# An antibody Fv against RNA polymerase subunit omega

The starting design was an antibody Fv modelled against the omega subunit of DNA-directed RNA polymerase from Lentisphaerota.

Target: MNNSYLERAKQNIPDPQILSVVAAKRAKQLAAGGRPMVKCDSENLLDIALLEIAEGLLSYEFPDENETSAPAEEETAAEEE

Starting design: VH: EVQLQQSGPELVKPGASVKMSCKASGYIPHSPLFHWVKQKPGQGLEWIGYIDLNTGYAKYNEKFKGKATLTSDKSSSTAYMELSSLTSEDSAVYYCARGPPLSYWGQGTLVTVSA VL: DIVMTQSPATLSVTPGDRVSLSCRASQSVDESFHWYRQKSHESPRLLIKYADESLSGIPSRFSGSGSGSDFTLSINSVEPEDVGVYYCQNSYNNTYTFGSGTKLEIK

Here is the predicted structure of the unmutated complex.
């Protein structure tokens, strides 16, 4: 695993659980014959997936929630959870 | 092309609050994070925090906790920042940006706090 | 927090000069380090990402070098449109700190 690609990917998906799921899902797609979206010297499919995340080519979603009640202030669960 | 359109300038009284917006348009193959950056007149850049448009998670520079509140509306691709308890030290241009690295910047929102 | 120290604060040069701008991080930031230029009355613009990676649309006279905690932005032959303030920034480990800037002026 390329530590530089991992660090860049973490900057794009800060939640480590979400990052792991997105990267693993993409690596499985690549193993099944999916086409890489980046030029990568590594043959490691996880490295390719991490670089794709770092370039902002992969996204993730959760059900939309109303964060406009932000005056609940320091209990901003979105940041800590 | 990616564009970040920020809301217009604000002239406000000390002690008040202000809420500004940053709307993304165009296709962005980049992080879902909206960053906010402060620049006082004639001074450098200061990172305030980011919000993840997809999850609603926000991270703040400790200096701005209690001053800035970040929110977002995913359906309109819009991030918001509210500044509370305004003082003259809050008079600045406030940029939004996408990244990291911060590849796309809005035009800035000028906030002037004046008695 | 990681402190980014830029030097010099102001650099006055003649068009065609080769110049180097320095930025030091208070601890290693690996390659999570970027350069921006801000022209008068404009938003900042990304020049170099991840220490030394070039960007489409940025003149090739701009290059980055360095690693760990010491970084340099080089302008091979300064042009009049390069006037502005140059900022370094780290993005290491979910932290975001700008340097204080280097103002580039033409004599």
């Amino acid at each position: 695993m390329n530590n530089s690609y991992l660090e860049r990917a973490k900057q794009n998906i800060p939640d480590p659980q979400i990052l792991s799921v997105v990267a693993a899902k993409r690596a499985k797609q690549l193993a099944a014959g999916g086409r890489p979206m980046v030029k990568c010297d590594s043959e490691n499919l996880l490295d390719i997936a991490l670089l794709e995340i770092a370039e902002g080519l992969l996204s993730y979603e959760f059900p939309d929630e109303n964060e406009t009640s932000a005056p609940a202030e320091e209990e901003t669960a979105a940041e800590e959870e | 092309e990616v564009q970040l359109q920020q809301s217009g300038p604000e002239l406000v009284k000390p002690g008040a609050s202000v809420k500004m917006s940053c709307k993304a348009s165009g296709y962005i193959p980049h992080s879902p994070l909206f960053h906010w950056v402060k620049q006082k007149p004639g001074q450098g850049l200061e990172w305030i925090g980011y919000i993840d448009l997809n999850t609603g998670y926000a991270k703040y520079n400790e200096k701005f906790k209690g001053k800035a509140t970040l929110t977002s509306d995913k359906s309109s691709s819009t991030a918001y920042m509210e500044l509370s308890s305004l003082t003259s030290e809050d008079s600045a241009v406030y940029y939004c940006a996408r990244g990291p690295p911060l590849s796309y910047w809005g035009q800035g929102t000028l906030v002037t706090v004046s008695a | 927090d990681i402190v980014m120290t830029q030097s010099p604060a102001t650099l006055s040069v003649t068009p065609g000069d080769r110049v180097s701008l320095s930025c030091r991080a208070s601890q290693s930031v690996d390659e999570s380090f970027h350069w921006y230029r801000q022209k008068s009355h404009e938003s900042p613009r990304l020049l170099i990402k991840y220490a030394d990676e070039s960007l489409s649309g940025i003149p090739s006279r701009f290059s980055g070098s360095g690693s760990g905690s010491d970084f340099t932005l080089s302008i091979n032959s300064v042009e009049p449109e390069d006037v502005g303030v140059y900022y370094c920034q780290n993005s290491y480990n979910n932290t975001y700190t700008f340097g204080s800037g280097t103002k580039l002026e033409i004599k």

All structures and binding effects here were computed rather than measured. H: and L: mark the binder's heavy and light chains, each numbered sequentially; unprefixed residues are the target's.

The light chain lay along the target's first helix. L:S32 and L:S91 hydrogen-bonded to Q11, L:E31 and L:E53 formed salt bridges with R8, and L:K49 paired with E55. The heavy chain covered N12 and P14 and reached the backbone of G56. Each candidate was compared with its parent, the best design so far.

## H:Y57V, L:E53R and L:N93G

With H:Y57V, L:E53R and L:N93G swapped in, the binder ended up weaker in prediction. It could not be placed reliably, leaving only the old contacts as clues. L:E53R replaced an acidic partner of R8 with a positive charge, plausibly causing repulsion. However, H:Y57 had rested against A78 and E79, and the L:N93 backbone had bonded to E7, so any of the three could have contributed.

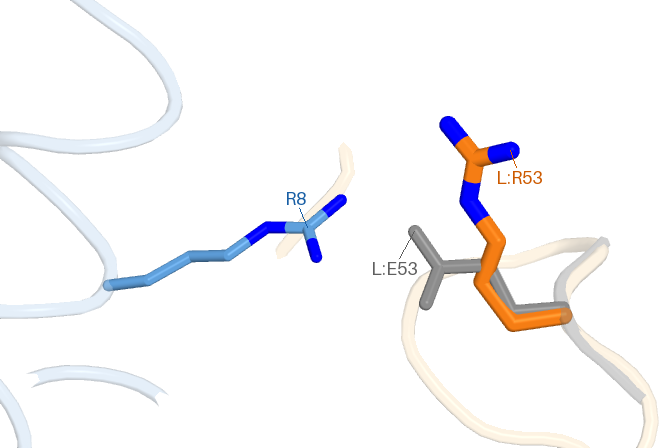
L:E53R is overlaid on the parent's pose near R8, with the old side chain gray, the new orange and the target blue. The close-ups each come from a single predicted structure, whose polar contacts are dashed; the text counts only contacts that most of the models share.

## H:L33F, H:Y50D, H:T55L and L:Y50F

This candidate's affinity was estimated to be lower than the parent's, and its pose was uncertain. H:L33 and H:Y50 had both packed against P14, whose nonpolar ring may have been poorly served by a bulkier phenylalanine and a charged aspartate. H:T55 had been peripheral, while L:Y50 had lain against R8.

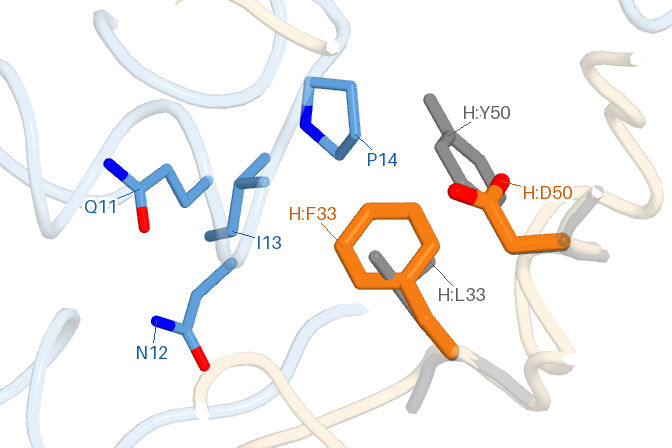
H:L33F and H:Y50D are overlaid on the parent's pose beside Q11 through P14.

## H:N54I and L:Y96G

H:N54I and L:Y96G yielded a tighter predicted binder, which became the parent. In CDR-H2, asparagine had only grazed Y60 and F62, whereas isoleucine packed against I18 and Y60, suggesting a better match to this hydrophobic patch. L:Y96G removed a ring that had scarcely reached Q11. The pose shifted, and L:N94 gained a hydrogen bond to the K10 backbone.

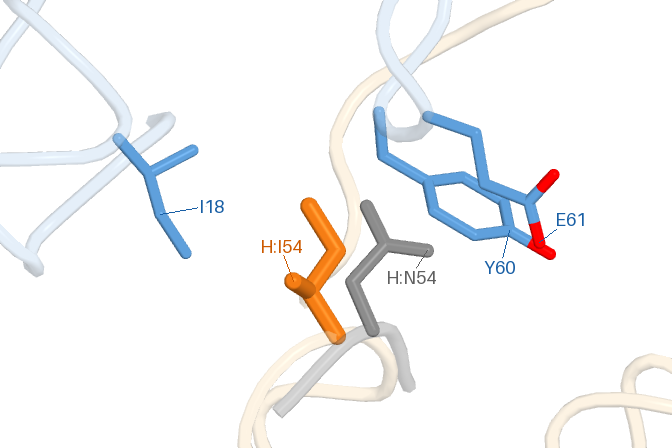
H:N54I appears near I18, Y60 and E61, with the parent overlaid on the new pose.

## H:S31G, L:S32R and L:Y50W

This variant showed greatly reduced binding in the calculation, with no dependable pose. H:S31 and L:S32 had hydrogen-bonded to N12 and Q11, respectively, and both hydroxyls were now gone. Arginine and tryptophan may also have crowded the helix where L:Y50 had met R8.

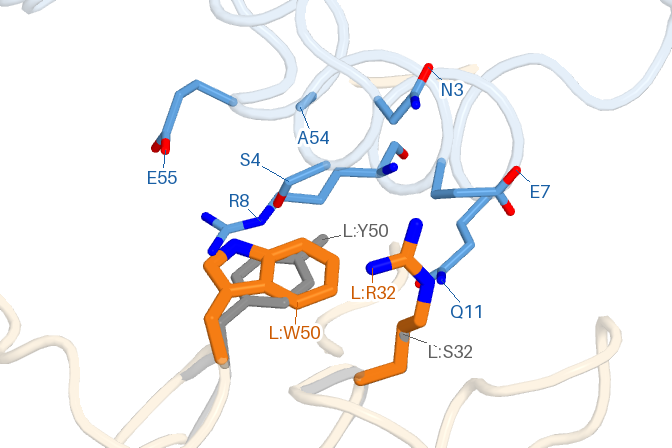
L:Y50W and L:S32R are overlaid on the parent's pose near E7, R8, Q11 and E55.

## H:P29G, H:Y57S and H:G99M

H:P29G, H:Y57S and H:G99M made for a better predicted binder and were kept. H:P29 had leaned on L58; glycine instead bonded through its backbone to S59, perhaps because the loop was freer to bend. Methionine reached G56 from a position that had only brushed N12, and neither H:Y57 nor H:S57 held a contact. In the shifted pose, H:H30 also bonded to the L57 backbone.

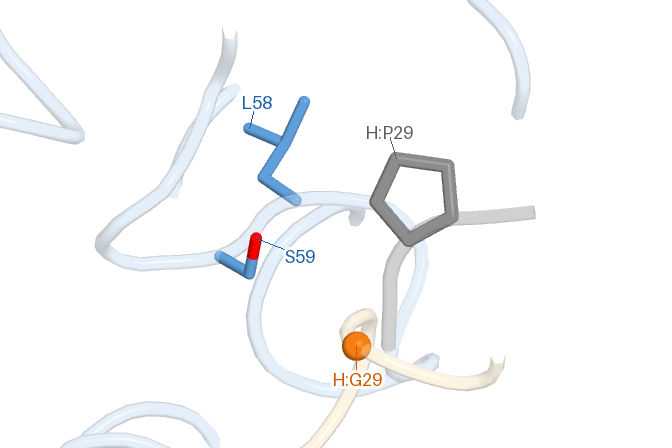
H:P29G is shown beside L58 and S59.

## H:T55S, L:S32P, L:K49G and L:N93V

In this candidate, modelled recognition of the target was far poorer than in the parent. No trustworthy pose emerged, but the mutations removed the L:S32 hydroxyl that bonded to Q11 and the L:K49 charge that paired with E55, both plausible costs. Packing of H:T55 against Y60 and the L:N93 backbone bond to E7 may also have suffered.

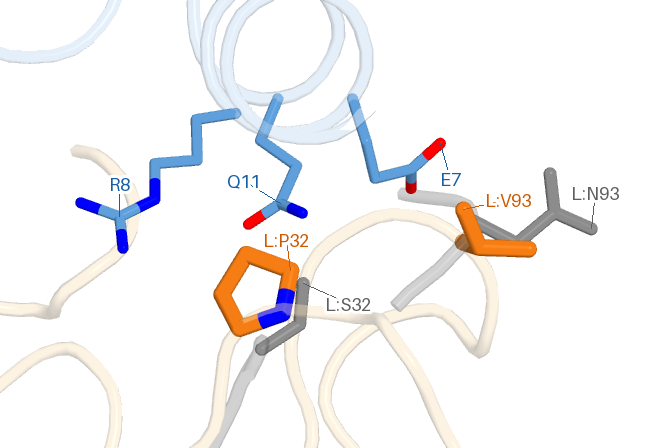
L:S32P and L:N93V are overlaid on the parent's pose beside E7, R8 and Q11.

## H:G29S, H:L33I and L:S32V

Swapping in H:G29S, H:L33I and L:S32V left a weaker predicted binder. H:S29 preserved the backbone bond to S59, but H:I33 kept only P14 of leucine's two partners, losing N12. L:V32 traded the Q11 hydrogen bond for packing against E7 and R8, and H:H30 lost its bond to L57. New packing apparently did not repay these losses.

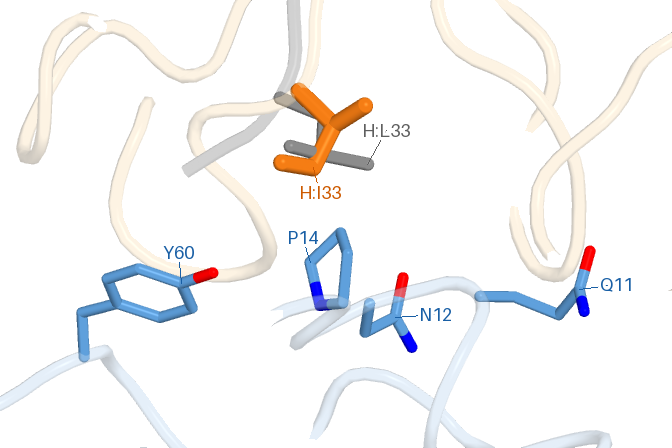
H:L33I is shown with Q11, N12, P14 and Y60.

## H:Y50R, H:M99F and L:Y92L

The estimated affinity of this variant fell below the parent's. H:R50 scarcely reached P14, where tyrosine had packed, while H:F99 lost methionine's contact with G56 and L:L92 lost tyrosine's contact with E7. The pose shifted and gained packing elsewhere, but side-chain shape seemed to matter at these sites, since hydrophobic replacements did not preserve the contacts.

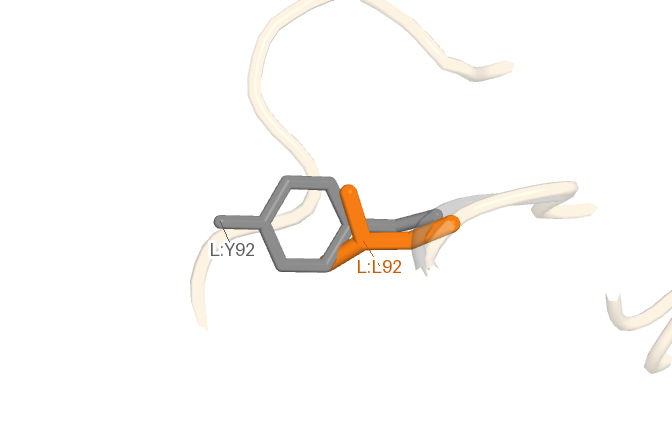
L:Y92L appears with the parent overlaid on the new pose and no target residue close enough to draw.

## H:I28G, H:H30N, H:L53K and L:F33L

Together, these mutations yielded a tighter binder in the model and were carried forward. H:H30 had engaged only L57. The smaller asparagine, whose amide suits exposed backbone, lay along G56 through S59 and hydrogen-bonded to G56 and L57, while its own backbone bonded to S59. H:K53 formed a salt bridge with E61 where leucine had held no contact. The other two positions stayed off the target, and the shifted pose let L:Y50 bond to Q11.

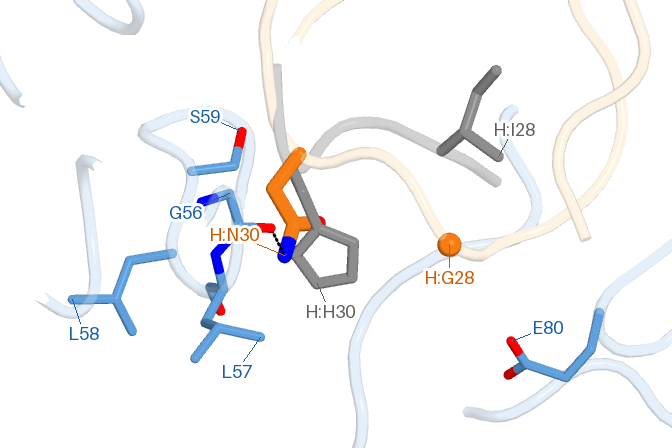
H:H30N and H:I28G appear near G56 through S59, with the parent overlaid on the new pose.

## H:K53P, H:M99G, L:S54L and L:N94L

This candidate showed sharply reduced predicted binding and could not be positioned with confidence. It gave up the lysine that paired with E61, the methionine that now rested on Q11, and the amide that bonded to the K10 backbone. Those losses offered a likelier explanation than the change at L:S54, which had no lasting target contact.

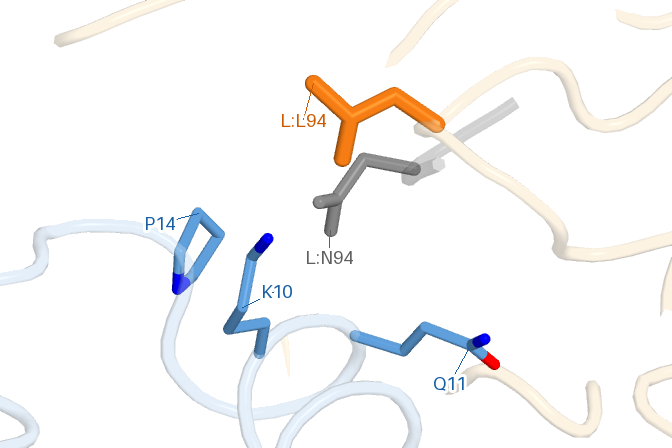
L:N94L is overlaid on the parent's pose near K10, Q11 and P14.

## H:G26K, H:S31V and H:K53R

Against the target, H:G26K, H:S31V and H:K53R made for a worse computed binder. Arginine preserved the E61 salt bridge, and H:K26, like the glycine before it, stayed out of contact. H:V31 packed against N12 but could not supply serine's hydrogen bond. That was the most evident possible cause, although the pose also moved.

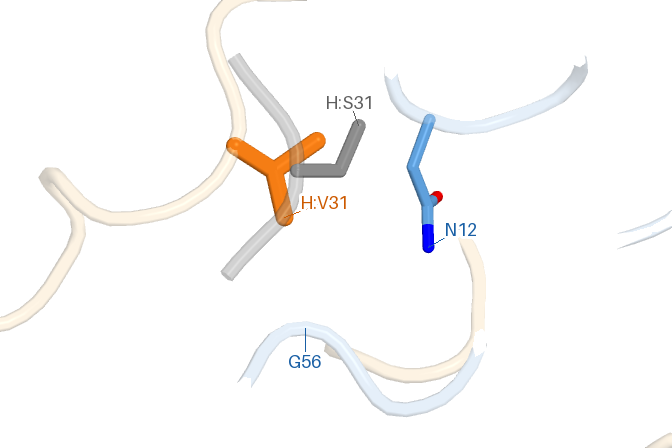
H:S31V is shown with N12 and G56.

## H:S57K, L:A51V and L:G96R

With H:S57K, L:A51V and L:G96R, predicted recognition improved, and this candidate became the parent. Direct contacts explained little: none of the old residues had engaged the target, H:K57 merely brushed D15, L:R96 grazed Q11, and L:V51 remained apart. The benefit may have come through the shifted pose, in which H:N30 gained backbone bonds to N12 and G56 and framework H:K74 paired with D64.

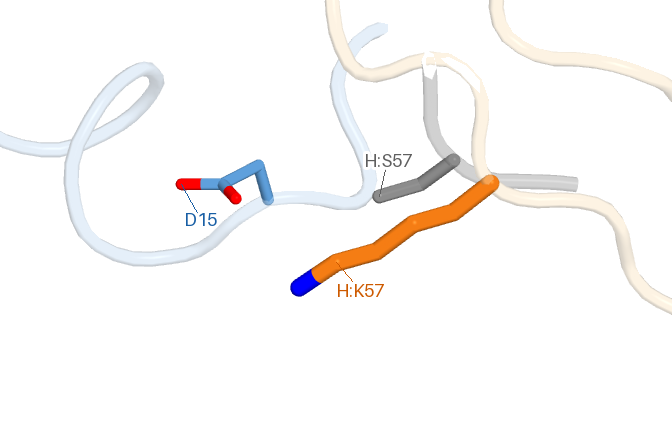
H:S57K is shown beside D15.

## H:P32L and H:D52M

Once H:P32L and H:D52M were introduced, the binder ended up weaker by calculation. Both positions went from glancing contact to packing, leucine against I13 and methionine against I13, P14 and D15. Yet the H:N30 bond to N12, H:T55 packing against D15 and the H:K74 salt bridge disappeared. The added bulk may have displaced more valuable interactions.

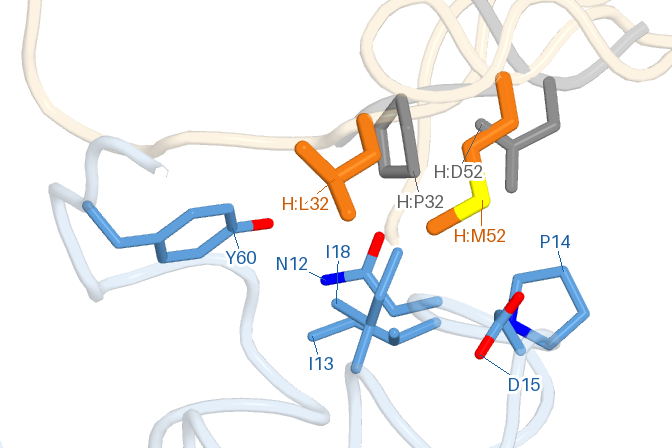
H:D52M and H:P32L are shown with N12 through D15, I18 and Y60.

## L:S91Y and L:R96T

The affinity of the L:S91Y and L:R96T variant was estimated to be lower than the parent's. L:S91 had hydrogen-bonded to Q11 through both backbone and side chain, whereas tyrosine only packed there, and L:T96 lost arginine's faint contact. The pose shifted and H:N30 lost bonds to N12 and G56, suggesting that changes around Q11 could unsettle the heavy chain too.

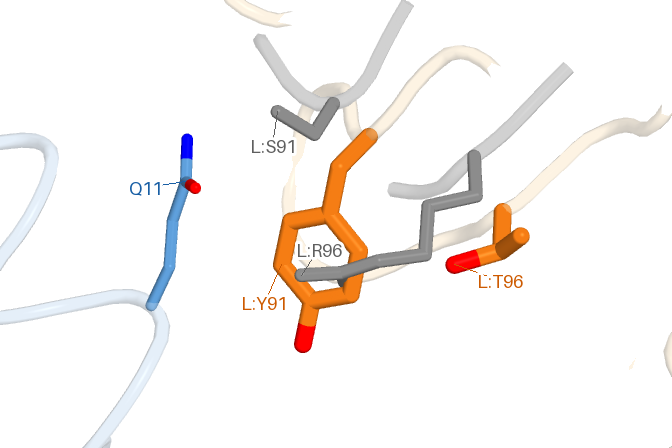
L:S91Y and L:R96T are shown beside Q11.

## L:E31Q, L:Y92G and L:R96K

Applied to the parent, L:E31Q, L:Y92G and L:R96K yielded a looser predicted binder. L:Y92G removed the ring lying against E7, probably the largest direct loss, since L:E31 now only skimmed S4 and L:R96 only skimmed Q11. L:Q31 brushed R8, and L:K96 held no contact. As the pose moved, H:N30 lost two backbone bonds and H:M99 left E55.

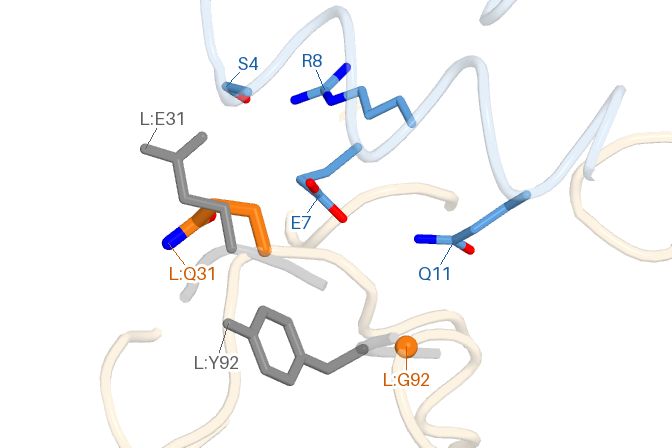
L:Y92G and L:E31Q are shown with S4, E7, R8 and Q11.

## The final design and what the target wants

The best design came from adding H:S57K, L:A51V and L:G96R, and was predicted to bind far better than the start, with a confidently modelled interface. Altogether it carried H:I28G, H:P29G, H:H30N, H:L53K, H:N54I, H:Y57K, H:G99M, L:F33L, L:A51V and L:Y96R.

Final design: VH: EVQLQQSGPELVKPGASVKMSCKASGYGGNSPLFHWVKQKPGQGLEWIGYIDKITGKAKYNEKFKGKATLTSDKSSSTAYMELSSLTSEDSAVYYCARMPPLSYWGQGTLVTVSA VL: DIVMTQSPATLSVTPGDRVSLSCRASQSVDESLHWYRQKSHESPRLLIKYVDESLSGIPSRFSGSGSGSDFTLSINSVEPEDVGVYYCQNSYNNTRTFGSGTKLEIK

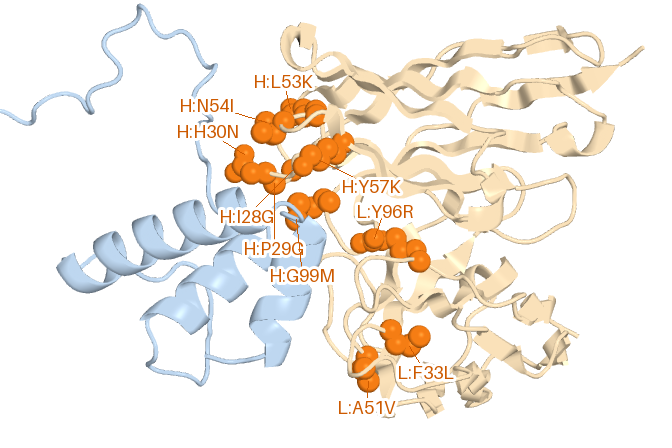
The final complex shows the target in pale blue, the binder in pale orange and side chains changed from the start as orange spheres.

Because mutations always came in groups, preferences at single positions remain inferences. The predictions favored small hydrogen-bonding side chains along the first helix: L:S32 and L:S91 for Q11, H:S31 for N12, and L:N94 for the K10 backbone. Along G56 through S59, they favored the compact amide of H:N30 in a flexible loop.

Around these polar contacts, they favored tyrosines at H:Y50, L:Y50 and L:Y92 against P14, R8 and E7, respectively. Nonpolar packing came from H:L33 at N12 and P14, H:I54 at F62, and H:M99 at E55 and G56. Complementary charges completed the site, pairing L:E53 with R8, L:K49 with E55, and H:K74 with D64.

The predictions disfavored candidates that replaced the hydrogen-bonding serines, removed the tyrosine rings, deleted or reversed paired charges, or gained packing at the expense of existing hydrogen bonds.